Designing a minibinder against restriction endonuclease subunit R

The binder covers a mostly helical surface of restriction endonuclease subunit R from Cylindrospermopsis, extending onto nearby strands and loops. The target sequence may be just one domain of that protein, and the binder is a 63-residue chain with two helices. All structures and outcomes here are computed, and none has been tested in the laboratory.

Target sequence: MEKLTLSKISKADLKRFVQLEEKGIGSYEWLNLESITITQDEQQQVGYIQSHLLNYSIHLMNEATIWARGIYPFLLLAERGKIQALAEVLLQAKYPQFELEGIADGLLARSVVDSVEVPYLVVVEAKKGLDNQNPLSQLYGQLLAAGRLNWQEDRQDPQEVYGCYTIADVWTFVHGKIEGMESEKLRMELEFSREYSSKNEGEIILKILKKIVTNHINVH

Starting binder: NIPAAMEAILRLGRFLRHALAEAGPGEGELIDALYAAMSVALDIYAELREEYKEERRRRERRQ

The two are predicted to dock like this:
Amino acid sequence: MEKLTLSKISKADLKRFVQLEEKGIGSYEWLNLESITITQDEQQQVGYIQSHLLNYSIHLMNEATIWARGIYPFLLLAERGKIQALAEVLLQAKYPQFELEGIADGLLARSVVDSVEVPYLVVVEAKKGLDNQNPLSQLYGQLLAAGRLNWQEDRQDPQEVYGCYTIADVWTFVHGKIEGMESEKLRMELEFSREYSSKNEGEIILKILKKIVTNHINVH
Amino acid sequence: NIPAAMEAILRLGRFLRHALAEAGPGEGELIDALYAAMSVALDIYAELREEYKEERRRRERRQ
């Protein structure tokens, strides 16, 4: 019916179709890292990423360099089994009253023979800095798109999808719980992490990514 | 084409990550070489990504 482009989407656009419940920052179970370890090689590779971010002025880096040096390598370290780090992935999802279309900067998802498949576990929205385009609205659209695509495969309601948005080296993780997939009362509940600096907290960032991926693999 | 080149670089990055994970103590020169190769791969990816986004912007302006 109405087509919403992820790169232009606003929170007002989403609220016409989705009840957003933003629960804010909290101590959620998906942020409990007590069972998550990093190996010695992962620690060394995180150290390499952080050394580059600390030794170069990140505000002089363009967005593509921030992505390649400061974001993608963390996603790559979180790969397990068939879950792979992917970039520049088209998301197309149709809800009863609207459809979503756009490009996700990054994705942790199942990949078979270089083909992106469900489930989509983590969507990534990356920005160089704060500007008039709110990364949060774009991430919300990506969560809704990924959740719809996952629902089409397993028909589970609610659907849970994770995301993160970055502004330069600062990461915020988001958990989206989407329910009412066949209802006109579509609802998304959102939980937020605190901010993490990849320059100094790269191991925590990796642990969160690993928690999401390994919890999926252990259940499936 | 640019998307295919980007995908090839991501596969190279994945290979280098695994090679780093398998390198053992006393392989310091190999580890240094693998990090140097990773640095080059990531720089190439950044250049390709920027060109890809600019090409998309040019196509959208012509339409």

The binder's first helix runs past target D114, Y72, L76, L77 and Q45, while its second faces target Y48, R69, W67, E88 and D105. Each variant changes the incumbent, the best design so far, and is compared with it. Changes always refer to binder residues.

Variant 1. What do L10M and L20V, both in the first helix, do? Result: the variant ranks worse. M10 still rests against target Y72 and V20 against target Q45, as the leucines did, but binder S39 loses a hydrogen bond to target R69. The new side chains may fit less well, though the contacts do not show how.

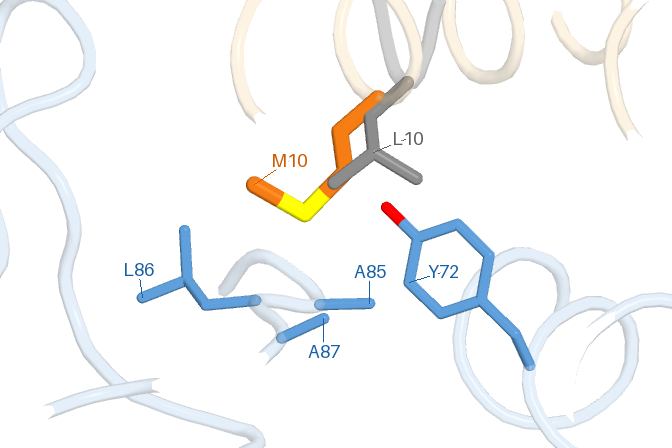
L10M near target Y72, A85, L86 and A87, with the old side chain gray, the new one orange and target residues blue. These views use one predicted model apiece and draw its polar contacts as dashes; only those that persist from model to model count as bonds in the text.

Variant 2. How does the first helix respond to E7L and R17F? Result: predicted binding is much weaker. The model no longer places the binder with confidence. E7 sat near the like charge of target D114, while R17 lay against target L76 and L77 and made a backbone hydrogen bond with target Q45. A rigid ring may be a poor substitute for flexible arginine, but either change could be responsible.

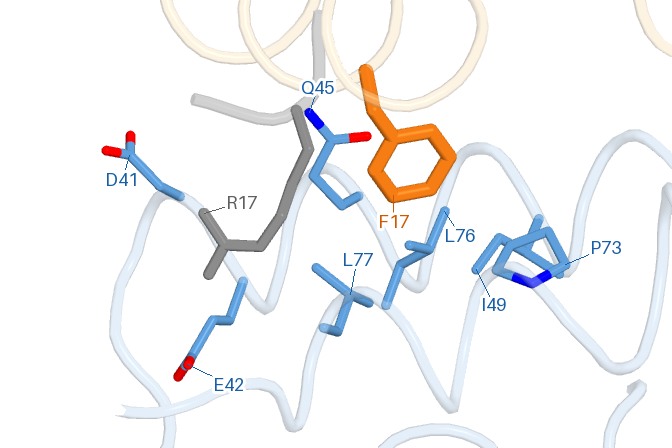
R17F near target Q45, L76 and L77.

Variant 3. What follows from E7Q in the first helix and D32A in the second? Result: the variant ranks far higher and becomes the incumbent. Neutral Q7 settles against target D114, plausibly because the repulsion between two acids is gone. Position 32 has no lasting target contact either way, although its contribution cannot be separated. Binder K53 also switches its salt bridge from target E63 to D105, and binder R56 loses its bridge to target E88.

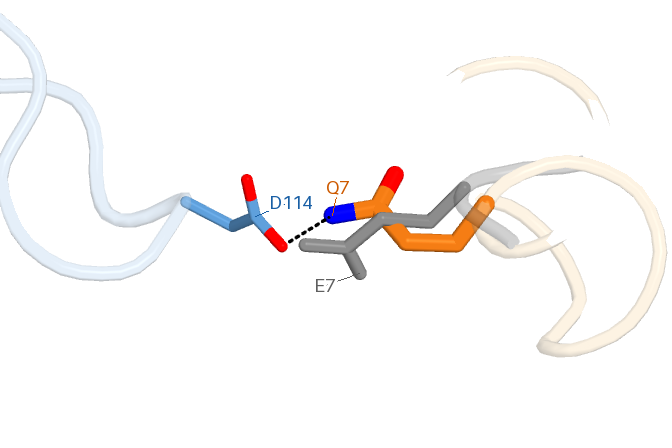
E7Q beside target D114.

Variant 4. What is the effect of R49M and Y52H in the second helix? Result: the ranking is essentially unchanged, so the incumbent stays. M49 gives up arginine's salt bridges to target E88 and D105 but lies against target A64, W67 and D105. H52 keeps tyrosine's contact with target E88 and adds a hydrogen bond to it. These gains may offset the lost charge pairs.

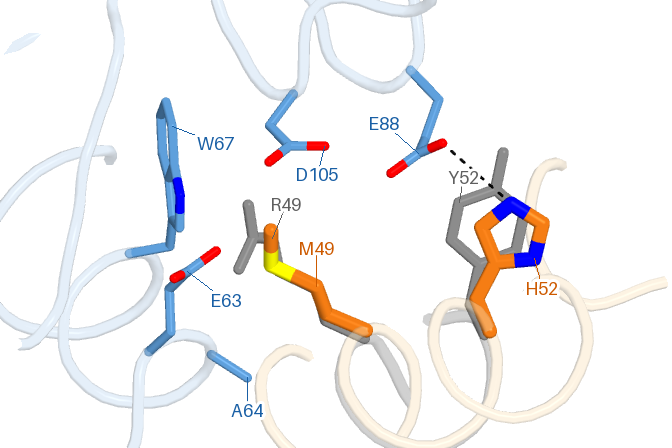
R49M and Y52H among target A64, W67, E88 and D105.

Variant 5. How do K53Y and R56E, farther along that helix, fare? Result: the predicted effect is negative. Y53 hydrogen-bonds to target E88, but lysine's salt bridge to target D105 is gone. E56 loses arginine's contact with target I103 and finds no stable replacement. Removing two positive charges beside an acidic patch is a likely cost.

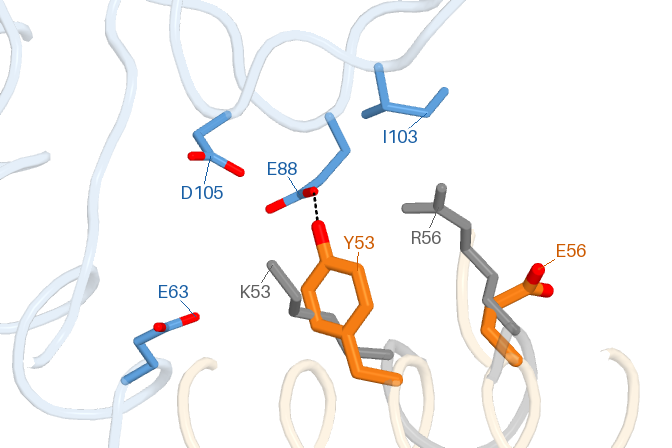
K53Y and R56E near target E88, I103 and D105.

Variant 6. What about E50D with K53E? Result: the pair is predicted to impair binding. Position 50 only grazes target N62 and A64 with either acid. E53 replaces the salt bridge to target D105 with a negative charge close to both D105 and E88. That repulsion is the likelier cause, even though binder R56 regains its bridge to target E88.

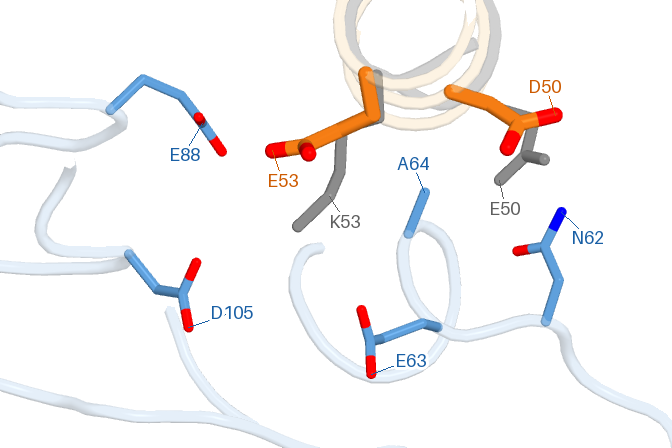
K53E and E50D near target N62, A64, E88 and D105.

Variant 7. Where do H18N and E50A, one in each helix, leave the design? Result: it ranks better, and both changes are carried forward. H18 only brushed target E79, and N18 has no persistent contact. A50 remains marginal, near target A64. Binder R56 pairs with target E88, while binder R17 loses its backbone hydrogen bond to target Q45. Shedding an acid near the acidic patch may help, but the contacts offer no clear explanation.

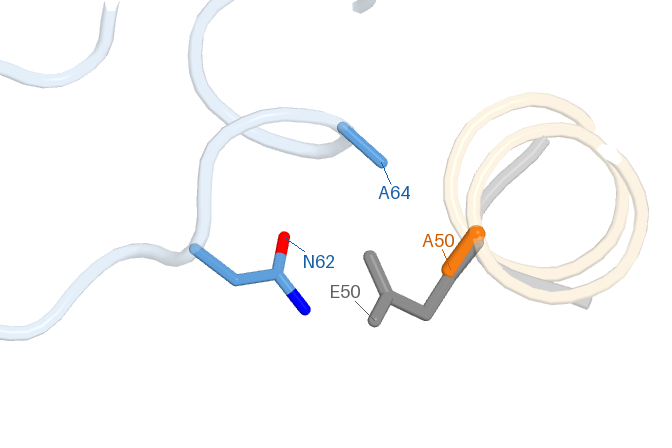
E50A near target N62 and A64.

Variant 8. What happens with L10Y and L42F, an aromatic ring in each helix? Result: the variant ranks far lower. Y10 keeps leucine's contact with target Y72, reaches target L86 and A87, and adds backbone hydrogen bonds. F42 touches target Y48 and P73 as well as R69, while binder R14 loses contact with target L76. The added contacts do not explain the outcome, though the rings may crowd the interface.

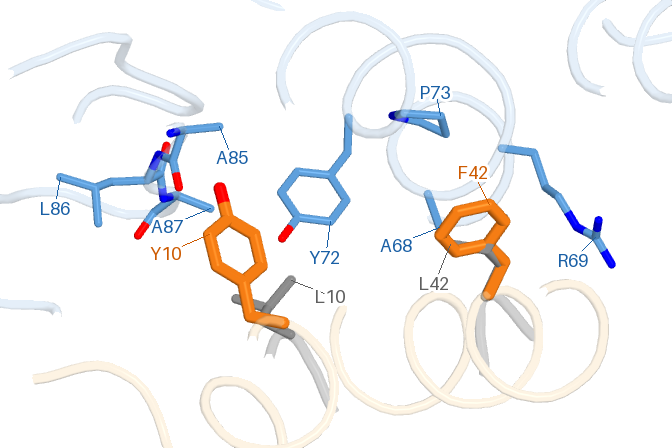
L42F and L10Y near target R69, Y72, P73, L86 and A87.

Variant 9. How do Y35F and S39D affect the second helix? Result: predicted binding is stronger, making this the new incumbent. F35 retains tyrosine's packing against target Q45 and Y48 and adds Q44. Where serine hydrogen-bonded to target R69, D39 forms a salt bridge, and it gains packing and another hydrogen bond with target Y48. An acid seems well suited to this spot beside an arginine, though the two changes are not tested separately.

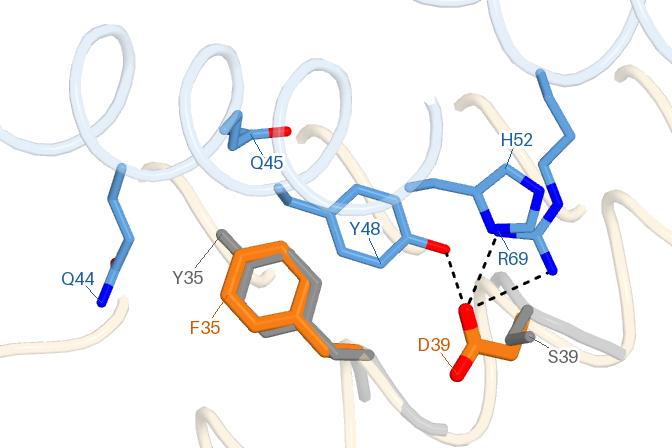
S39D and Y35F near target Q44, Q45, Y48 and R69.

Variant 10. What comes of R17W with L42Y? Result: the predicted effect is strongly negative. No reliable bound arrangement emerges, so new contacts cannot be read. R17 lay against target L76 and L77, and L42 against target R69. Bulky rings may not fit one or both sites, consistent with variants 2 and 8.

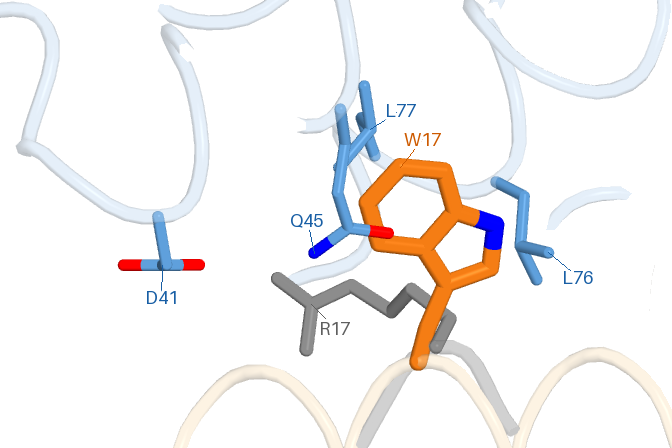
R17W near target Q45, L76 and L77, with the variant laid onto the earlier design's pose.

Variant 11. How does the design take R17I and A21M? Result: it ranks much worse. The binder's placement is again uncertain. Isoleucine replaces the arginine on target L76 and L77, and methionine enlarges a residue that just skimmed target D41 and Q45. Since this non-aromatic replacement also fares badly, arginine's reach or charge may matter, although A21M could contribute.

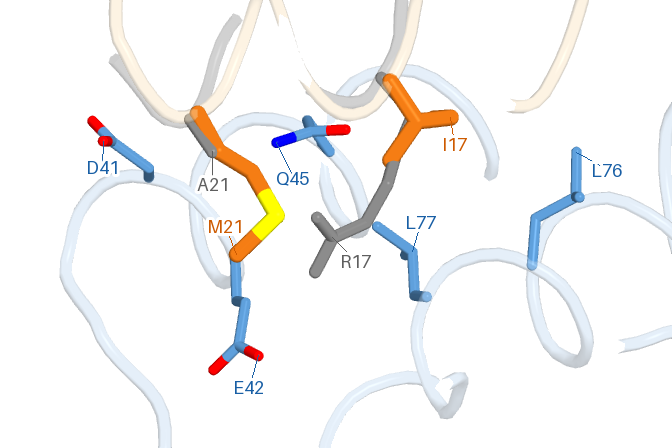
R17I and A21M near target D41, Q45, L76 and L77.

Variant 12. What do Q7K and D43Y bring? Result: predicted binding is weaker. In the incumbent, Q7 both touches and hydrogen-bonds to target D114, whereas K7 hardly reaches it despite the opposite charge. Y43 loses aspartate's salt bridge to target R69 and makes no lasting contact. Either loss could account for the decline.

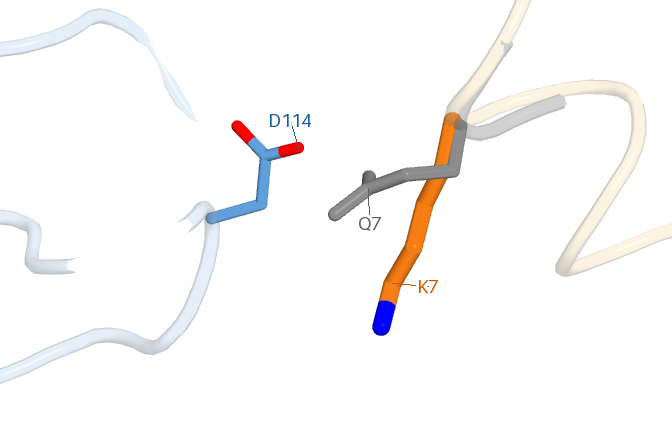
Q7K beside target D114.

Variant 13. What is the outcome of L20Y with R56S? Result: the variant ranks far lower. Y20 sits against target Q45 as leucine did, but S56 loses both the salt bridge to target E88 and the contact with target I103. Binder F35 also loses target Q44, and binder M38 loses target Y48. The ring may disturb that region, while serine is probably too short for arginine's role.

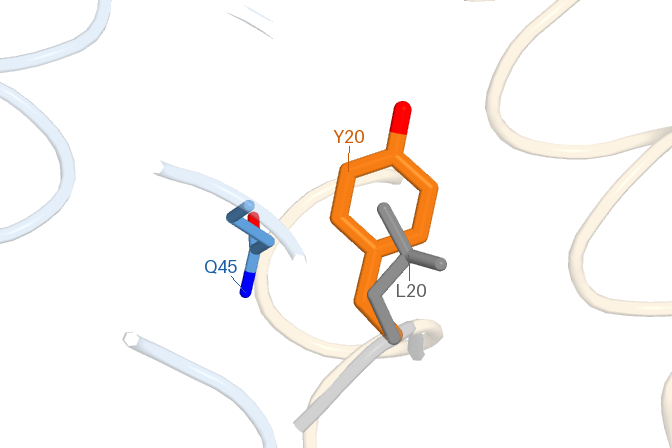
L20Y beside target Q45.

Variant 14. How do I2V, in the opening loop, and L20W compare? Result: together they are predicted to impair binding greatly. The shorter V2 retains only a glancing contact with target E88, where isoleucine packed. W20 reaches target Y48 in addition to Q45, yet binder F35 again loses target Q44. Crowding at position 20 is plausible, as is a cost from the smaller residue at 2.

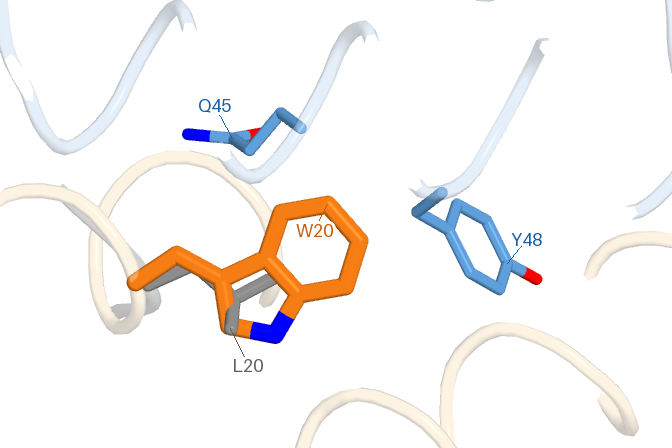
L20W near target Q45 and Y48.

Variant 15. What do L10D and D39Y do to the interface? Result: predicted binding is far weaker. The model cannot settle on a convincing complex. L10D puts a charge where leucine met the ring of target Y72, and D39Y removes the acid paired with target R69. Both are plausible causes.

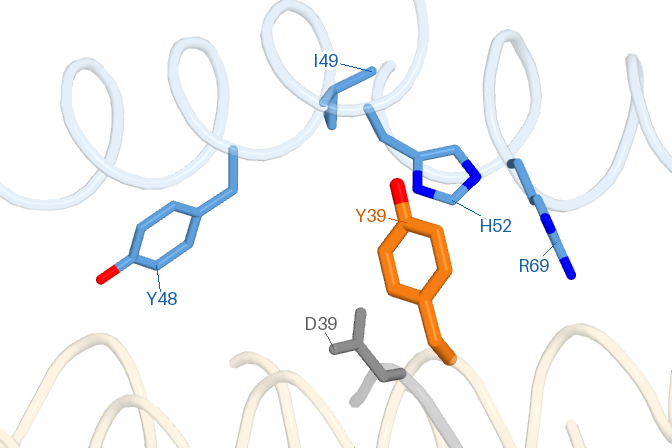
D39Y near target Y48, H52 and R69.

Variant 16. What is the effect of L20F and A21I, neighbours in the first helix? Result: the variant ranks worse. F20 spreads from target Q45 onto D41 and Q44, while I21, like alanine, scarcely meets target D41 and Q45. Binder R49 loses contact with target A64. The contacts give no clear cause, but every variant replacing L20, with something smaller or larger, ranks lower, suggesting that leucine fits well.

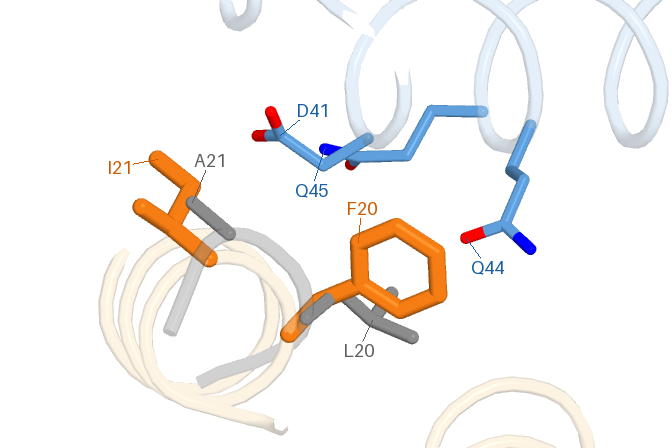
L20F and A21I near target D41, Q44 and Q45.

The best design is variant 9, which carries E7Q, H18N, D32A, Y35F, S39D and E50A. It ranks far above the start, and its predicted interface is confident.

Final binder: NIPAAMQAILRLGRFLRNALAEAGPGEGELIAALFAAMDVALDIYAELRAEYKEERRRRERRQ

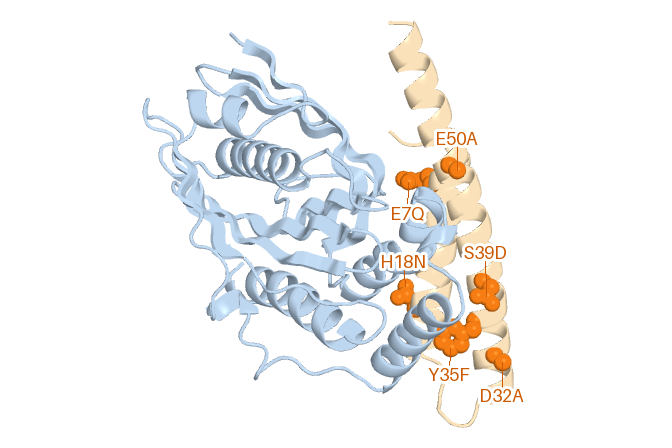
The whole final complex, with the target pale blue, the binder pale orange and side chains that differ from the start as orange spheres.

Because changes came in pairs, preferences at single positions are inferences. In the first helix, the predictions favor neutral, polar Q7 beside target D114, L10 on target Y72, long, flexible R17 over target L76 and L77, and L20 on target Q45. Binder R11 and R14, never varied, pair with target D114 and E79.

In the second helix, they favor aromatic F35 against target Q44, Q45 and Y48, with acidic D39 and D43 and aliphatic L42 around target R69. Basic K53 and R56 suit the target's acidic D105 and E88. Binder R49 pairs with both, though methionine is tolerated there alongside H52. The predictions argue against acids at binder positions 7, 10, 53 and 56, rings at 10, 17, 20 and 42, and giving up the acids that face target R69.